# Reading the interface of a minibinder against LptE

The target, the LPS-assembly lipoprotein LptE from Pseudomonadota: MQQNRRQVLRASALLAAALSLSACGFQPRREPELLFQSIALTGFAPGSPLAQELRRQLARTPVKLVEDPNRAELVLEALLDERDKTSVVTTTAGQIREWQLRVKLDFLLRTPAGEVLLPNTQLRMSRDMNTTESAALAKEQEEAQLYRAMQSDVVNQLLRRLAAVRLPS

The starting design, a 77-residue minibinder: GGLSEFEFVSFMLALNFDYDQGLQLFEIYKIALGNAEVFKRLYDFIEKYFLKYPDDEEAKYYFERFKKIYEDFMKNQ

Structure prediction before any mutation:
């Protein structure tokens, strides 16, 4: 009886939220307003997930992605592009109970001639993942989703830094 | 059925919602699968943001699957 009331009240609250989704604060991140016309990416590993996501987000802006760094207005240079997974909680029997997943990006922004506009900047994101009773396939999907979520956050932070850039006169 | 949690959250991330919003919107999506009024409002809300990115192939992939589920649901009401 009490359990059914809680479920009905929870469902009613979610239904009310669904009827007014914008009023509940569901809004995506806004696209950056970039003040430069073209950019080249360098220093990322081949097939870098961060580079792929950054290219996807830049394609939503008027900025042209240029392959040759010497032909771009600005060059974004990756100095570190890494993921890691470390254990952080173990049981008294020594079994790992919790993992910490991390995404790391170090970058700078320069002109092709070498003038640095943003110095070496470090972006870091982490999320914890519990070792639950879930099937191994479900844990692999959860891990991938958490890495993707952190990747999205890092790229958003990077784009906000780019939006603050003013070109030299 | 419907989109899994992984698929739905991936869709929300493709539309630039953050991870926590994606999880909350999935809870609403689960209600929508049993309630036509909720589903229509959720569909209209998500479509609004999808239309901002007409050339984004990842968002299109998820939206086409989401739209098919919505249309099949509404057809059977």
């Amino acid at each position: 009886m009490q359990q059914n009331r809680r479920q009905v009240l929870r469902a009613s609250a979610l239904l009310a939220a669904a009827l007014s989704l914008s009023a509940c604060g569901f809004q995506p991140r806004r696209e950056p307003e970039l003040l430069f016309q073209s950019i080249a990416l360098t220093g990322f590993a081949p097939g870098s997930p961060l580079a792929q996501e950054l290219r996807r987000q830049l394609a939503r802006t008027p900025v042209k992605l240029v392959e040759d760094p010497n032909r771009a207005e600005l060059v974004l240079e990756a100095l570190l592009d890494e993921r890691d997974k470390t254990s952080v909680v173990t049981t008294t029997a020594g079994q790992i109970r919790e993992w910490q997943l991390r995404v790391k990006l170090d970058f700078l922004l320069r002109t092709p001639a070498g003038e640095v506009l943003l110095p070496n900047t470090q972006l870091r994101m982490s999320r914890d993942m519990n070792t639950t009773e879930s099937a191994a396939l479900a844990k692999e999907q959860e891990e991938a989703q958490l890495y993707r979520a952190m990747q999205s956050d890092v790229v958003n932070q990077l784009l906000r830094r780019l939006a603050a850039v003013r070109l030299p006169s | 059925g419907g989109l899994s949690e992984f698929e739905f959250v991936s869709f929300m991330l493709a539309l630039n919602f953050d991870y926590d919003q994606g999880l909350q919107l999935f809870e609403i999506y689960k209600i929508a699968l049993g309630n036509a009024e909720v589903f229509k409002r959720l569909y209209d809300f998500i479509e609004k943001y999808f239309l901002k990115y007409p050339d984004d192939e990842e968002a299109k992939y998820y939206f086409e699957r989401f739209k098919k589920i919505y249309e099949d649901f509404m057809k059977n009401q």

The site on LptE includes a helical stretch around Leu15 and Leu19, a loop running from Phe26 to Glu31, and Arg127 on a strand. Further helices contribute Arg56, Gln57 and Arg60, and a face from Gln141 to Ser152.

Nothing here has been tested at the bench: structures and binding effects alike are a model's predictions. Each trial applies its replacements to the best design so far, called the parent.

## R65K

Problem: Binder Arg65, in helix 4, makes no lasting contact with LptE. What does swapping it for lysine do?

Solution: The variant ranks level with the parent, and Arg65 stays. Lysine also fails to engage the target and keeps the positive charge, so little seems to change.

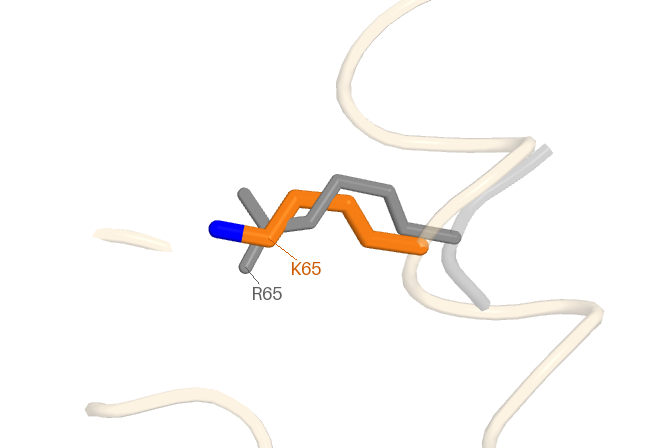
R65K, with no target residue near enough to draw; close-ups show the old side chain in gray, the new in orange and target residues in blue. Only one of the repeated predictions is pictured each time, with dashes for its possible hydrogen bonds; a bond that most other predictions lack is treated as absent in the text.

## R41K + E58L + A59V

Problem: Binder Arg41, in helix 3, rests against target Leu19. In helix 4, Glu58 forms salt bridges with target Arg56 and Arg148 but sits near target Glu53, while Ala59 has no persistent contact. How do lysine, leucine and valine fare in their places?

Solution: Together they are predicted to strengthen binding, and this design becomes the parent. Lys41 meets target Ala18, Leu58 lies against target Arg56, and Val59 grazes target Arg56 and Arg60. Relieving the repulsion from Glu53 and adding nonpolar contact may outweigh the lost salt bridges, but no replacement can be credited individually.

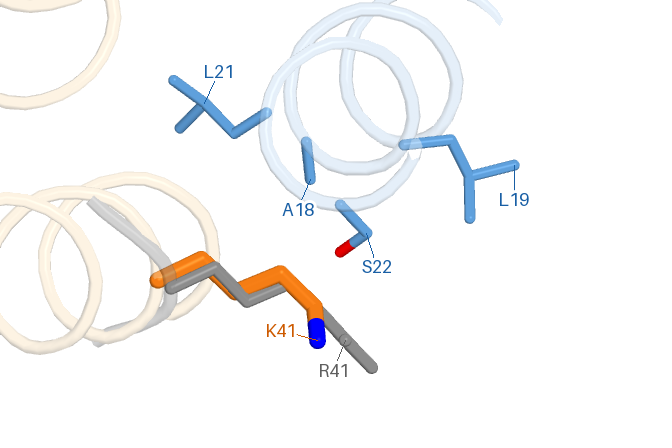
R41K beside target Ala18, Leu19, Leu21 and Ser22.

## R65K on the updated parent

Problem: Binder Arg65 still has no regular partner on LptE. Does lysine behave differently now that helix 4 has changed?

Solution: Again the two designs score alike, and the parent stands. Lys65 remains out of contact, consistent with a position outside the interface.

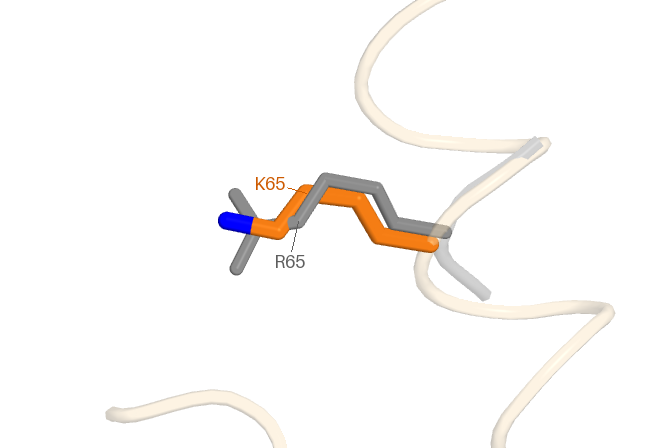
R65K, with no target residue within drawing distance.

## Y53R

Problem: Tyr53, in a binder loop, hydrogen-bonds to target Glu31 and leans against both Glu31 and Arg60. What happens with arginine here?

Solution: The variant underperforms in silico and is dropped. Arg53 gains a salt bridge to Glu31, but also places its positive charge beside target Arg60. Neutral tyrosine probably suits this mixed-charge spot because it can touch both neighbors without repelling either.

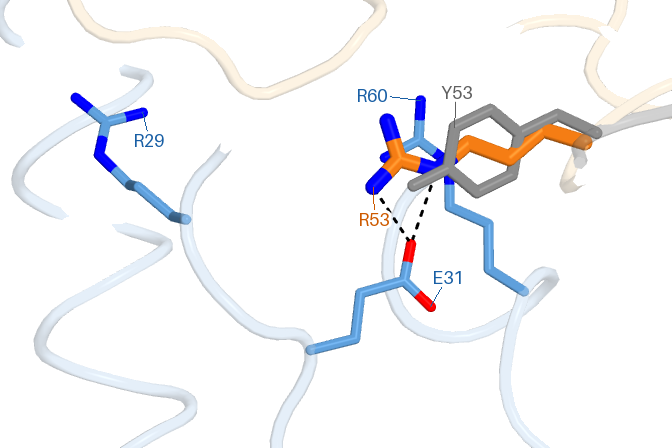
Y53R with target Arg29, Glu31 and Arg60.

## Y49F

Problem: Binder Tyr49, in helix 3, sits against target Pro28. Does it matter if phenylalanine takes over, removing the hydroxyl?

Solution: Predicted binding is essentially unchanged, so Tyr49 remains. Phe49 keeps the contact with Pro28, suggesting that the ring does the work.

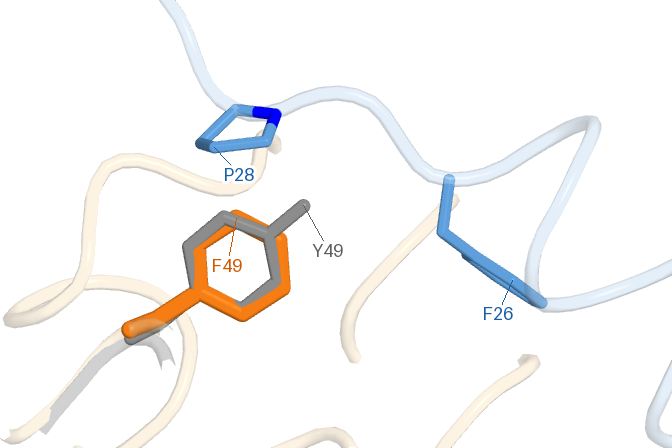
Y49F next to target Phe26 and Pro28.

## Q21D

Problem: Binder Gln21, in helix 2, touches target Phe26 and hydrogen-bonds to the backbone of target Gln27. How does the shorter, acidic aspartate compare?

Solution: It ranks about the same and is not adopted. Asp21 still touches Phe26 but loses the hydrogen bond. That bond may contribute little, or a new contact between binder Phe6 and target Arg148 may compensate.

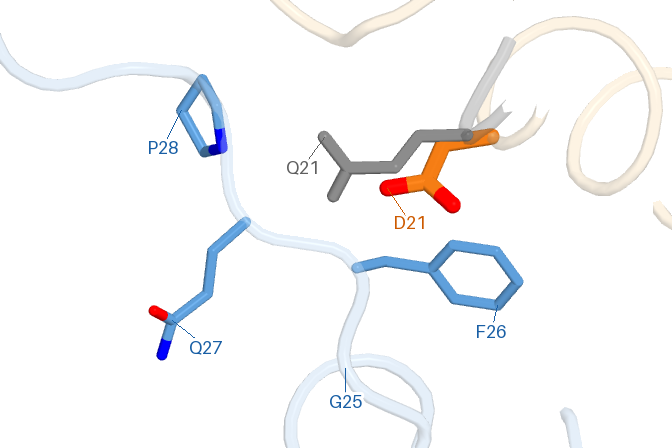
Q21D alongside target Gly25, Phe26, Gln27 and Pro28.

## F17I

Problem: Phe17, in the binder loop after helix 1, spreads across target Phe26, Gln27 and Pro28. What is the effect of isoleucine, also hydrophobic but branched?

Solution: This replacement is predicted to weaken binding, and Phe17 is kept. Ile17 reaches only Pro28. The broad, flat ring likely covers this target loop in a way the smaller side chain cannot.

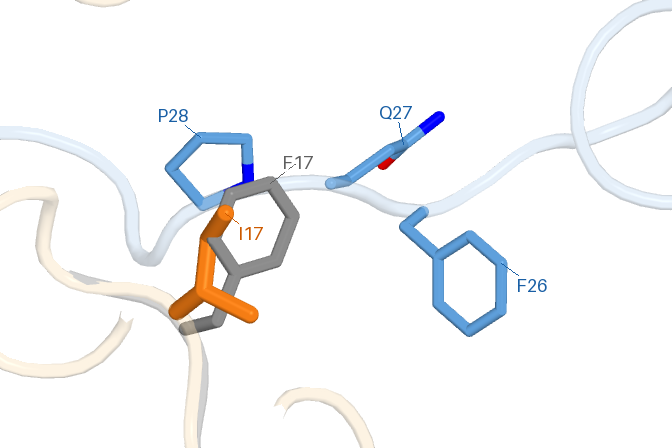
F17I against target Phe26, Gln27 and Pro28.

## E5Y

Problem: Binder Glu5, in helix 1, only brushes target Gln145. What does a large aromatic side chain do here?

Solution: The score hardly moves, and the parent is retained. Tyr5 is just as marginal a contact. Binder Ser10 gains a hydrogen bond to target Gln145 while binder Tyr19 loses its own, so nearby gains and losses may cancel.

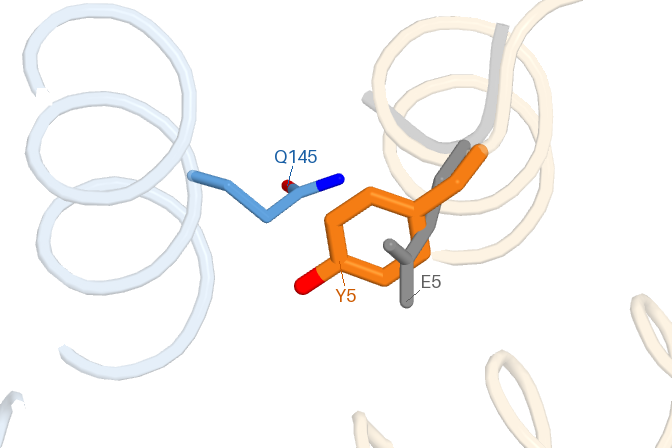
E5Y near target Gln145.

## N35Q

Problem: Asn35, in the binder loop between helices 2 and 3, makes glancing contact with target Leu14. Does lengthening it to glutamine make a difference?

Solution: The variant is on a par with the parent, which stays. Gln35 has no consistent target contact, and the original touch was probably too light to matter.

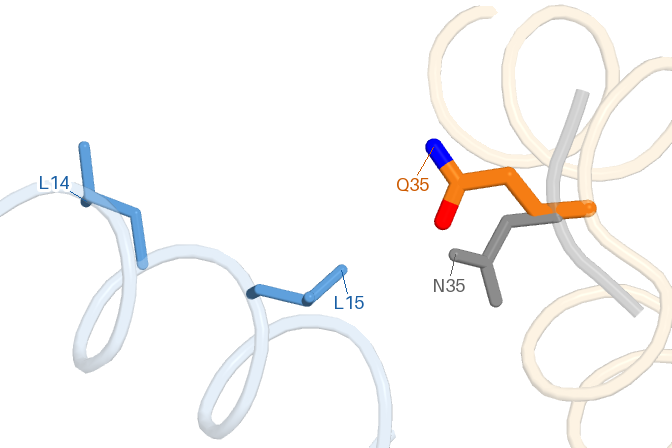
N35Q with target Leu14 and Leu15.

## L13M + F17Y + K41A

Problem: Binder Leu13, in helix 1, lies against target Arg148, binder Phe17 covers target Phe26 through Pro28, and binder Lys41 meets target Ala18. How does the design respond to methionine, tyrosine and alanine at these positions?

Solution: The combination is inferior by the score and is discarded. Met13 touches target Arg148 and Ala149, Tyr17 keeps the loop contacts, and Ala41 falls out of contact. Binder Tyr19 also loses its hydrogen bond to target Gln145. The shortened side chain at 41 or the added hydroxyl at 17 could be costly, but this trial cannot separate the replacements.

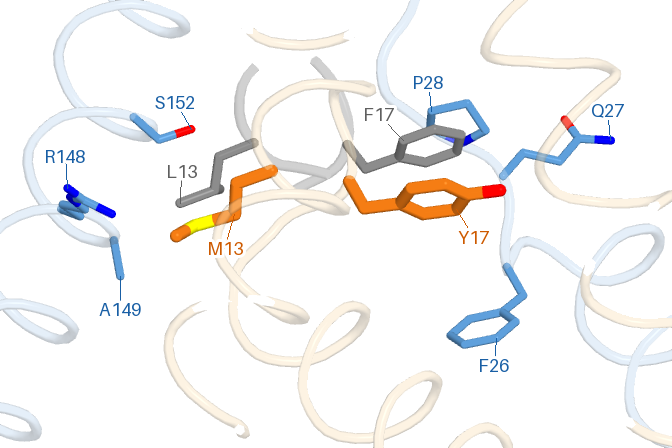
F17Y and L13M with target Phe26, Gln27, Pro28, Arg148, Ala149 and Ser152.

## L25M

Problem: Binder Leu25, in helix 2, nestles against target Phe26. How does unbranched methionine fare there?

Solution: The two rank about equally, and Leu25 remains. Met25 preserves the Phe26 contact, as might be expected of a flexible nonpolar side chain of similar size.

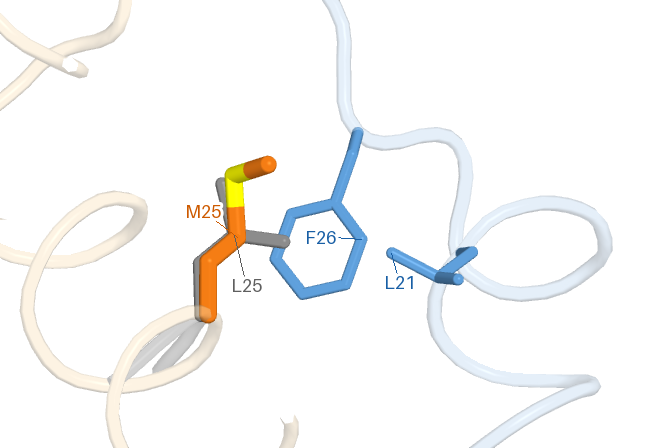
L25M beside target Leu21 and Phe26.

## L25Y

Problem: The parent still has binder Leu25 against target Phe26. What if an aromatic tyrosine faces that ring?

Solution: The variant scores below the parent and is set aside. Tyr25 touches Phe26, but neighboring binder Ile28 loses contact with target Leu21 and Phe26. Since methionine is tolerated, the likely trouble is a bulky, rigid ring crowding the hydrophobic cluster.

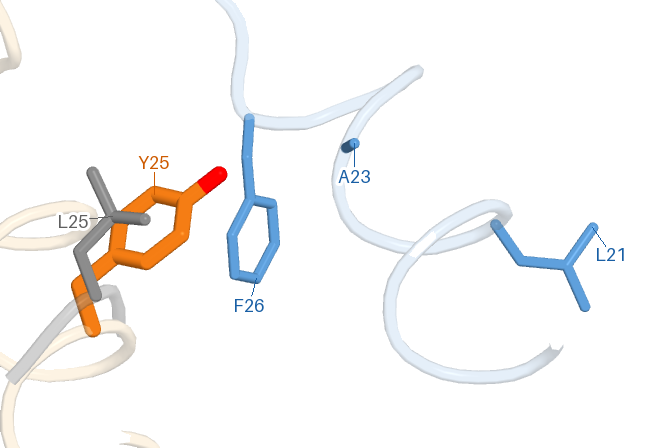
L25Y among target Leu21, Ala23 and Phe26.

## K41V

Problem: Binder Lys41 reaches from helix 3 to target Ala18. What follows from trading it for a short, uncharged valine?

Solution: There is no clear change in predicted binding, and Lys41 stays. Val41 only skims target Ala18 and Leu21, while binder Ile28 and Leu42 lose touch with Leu21. Neither a positive charge at 41 nor firm contact with Ala18 appears essential.

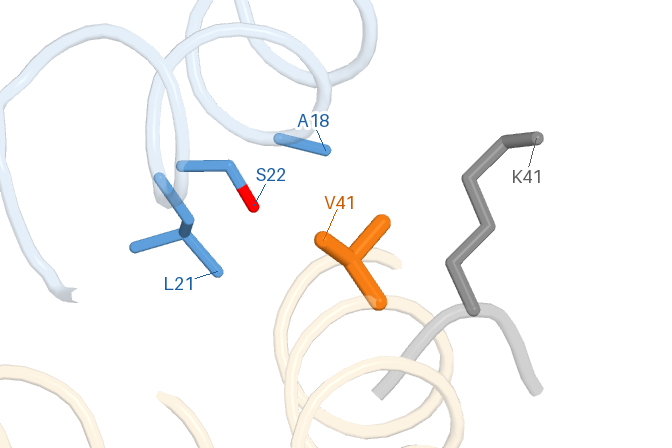
K41V with target Ala18, Leu21 and Ser22.

## F11L

Problem: Binder Phe11, in helix 1, has no sustained contact with LptE. What does leucine do at this position?

Solution: It outperforms the parent in silico and is carried forward. Leu11 does not engage the target either, and elsewhere binder Ser10 and Leu42 lose packing against target Arg148 and Leu21, respectively. The contacts do not explain the gain; a better fit within the binder is one possibility.

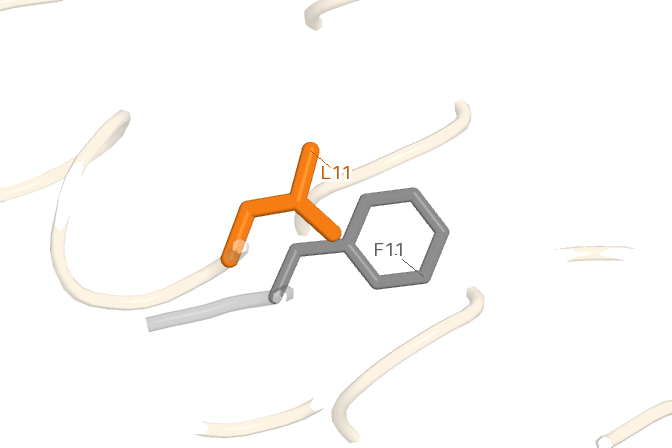
F11L, with no target residue close enough to show.

## F6S

Problem: Binder Phe6, in helix 1, lies across target Ala144, Gln145 and Arg148. How does a small, polar serine compare?

Solution: The ranking is much the same, so Phe6 is retained. Ser6 touches target Gln141 and Gln145 and hydrogen-bonds to the Gln141 backbone, while binder Tyr62 loses a hydrogen bond to target Arg148. The new polar contact may offset what goes with the ring.

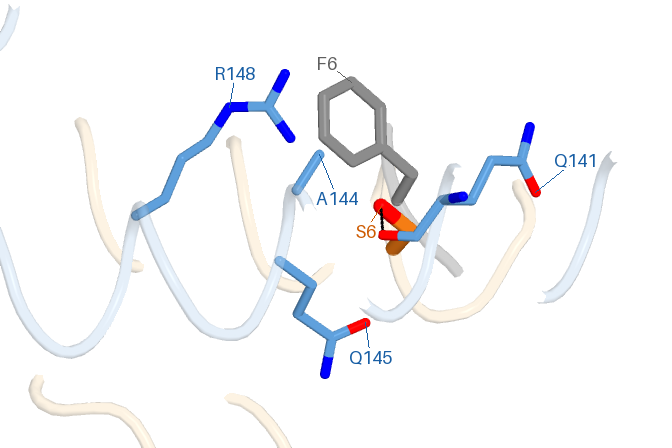
F6S facing target Gln141, Ala144, Gln145 and Arg148.

## S10G

Problem: In the current parent, binder Ser10 in helix 1 hydrogen-bonds to target Arg148. What happens when glycine removes the side chain?

Solution: The variant ranks better and becomes the parent. Gly10 only grazes Arg148, which now hydrogen-bonds to the backbone of binder Phe6, and binder Leu13 loses contact with target Ala149. Glycine usually destabilizes helices, but here it may clear room for the arginine to reach the backbone.

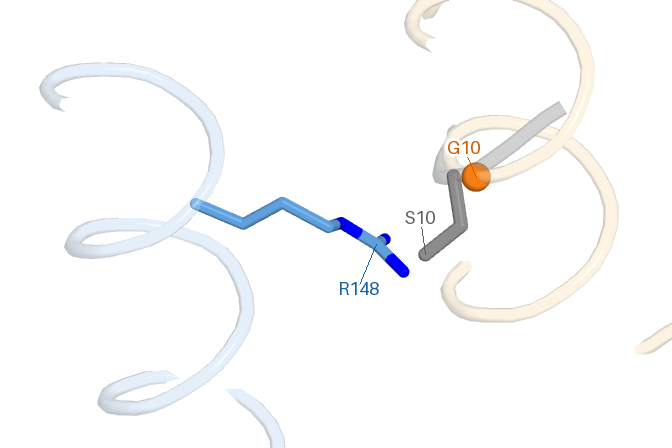
S10G next to target Arg148.

## L23I

Problem: Binder Leu23, in helix 2, lightly touches target Gln145. Does its isomer, isoleucine, change anything?

Solution: The designs are about even by the score, and Leu23 stays. Ile23 makes the same faint contact, so the branching probably matters little at this edge of the interface.

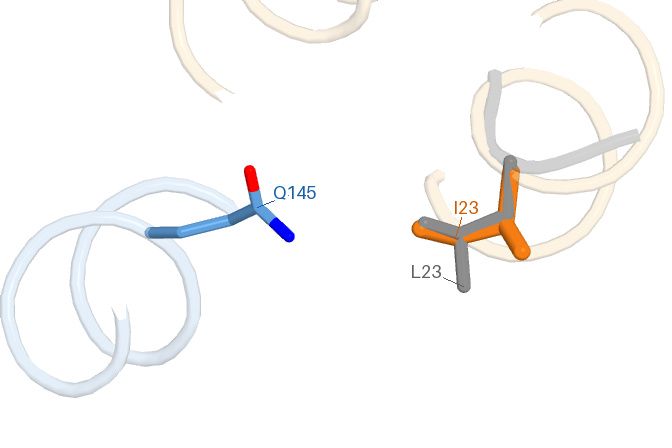
L23I near target Gln145.

## The resulting design

The best design overall carries S10G + F11L + R41K + E58L + A59V: GGLSEFEFVGLMLALNFDYDQGLQLFEIYKIALGNAEVFKKLYDFIEKYFLKYPDDELVKYYFERFKKIYEDFMKNQ

It ranks far better than the starting design, and its interface is predicted with confidence.

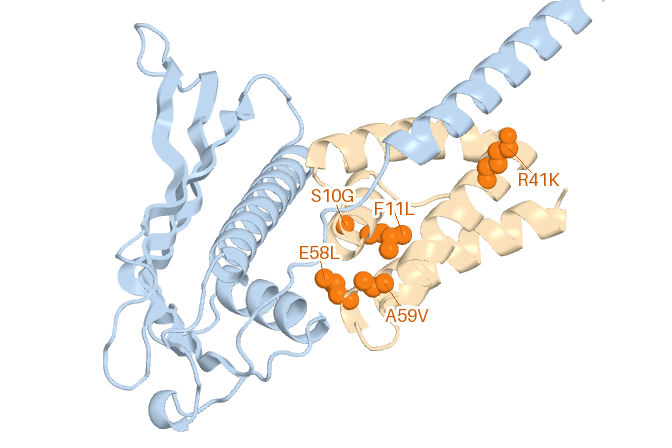
The whole final complex, with LptE in pale blue, the binder in pale orange and side chains that differ from the start as orange spheres.

## What LptE wants from a binder

The predictions favor a hydrophobic cradle for target Phe26 through Pro28. That means phenylalanine at binder position 17, leucine or methionine at 25, and an aromatic ring at 49, supported by Ile28 and Phe45. Isoleucine at 17 and tyrosine at 25 are best avoided.

Between target Glu31 and Arg60, they favor neutral tyrosine over arginine at binder position 53. Nearby, binder Asp56 forms salt bridges with target Arg56 and Arg60, the Ala14 backbone hydrogen-bonds to the same arginines, and Asn16 bonds to target Arg29 and Gln57. These contacts persist from the start, though no trial tests them. Nonpolar Leu58 and Val59 are favored only as part of a combination with Lys41.

Along the target helix bearing Gln145 and Arg148, binder Leu13 and Tyr19 supply packing and Tyr62 a hydrogen bond. The predictions favor glycine at binder position 10, apparently leaving space for Arg148, and leucine at 11, away from direct contact. Binder positions 5, 6, 21, 23, 35 and 65 tolerate the replacements tried, as does 41 with valine, but none of those improves predicted binding.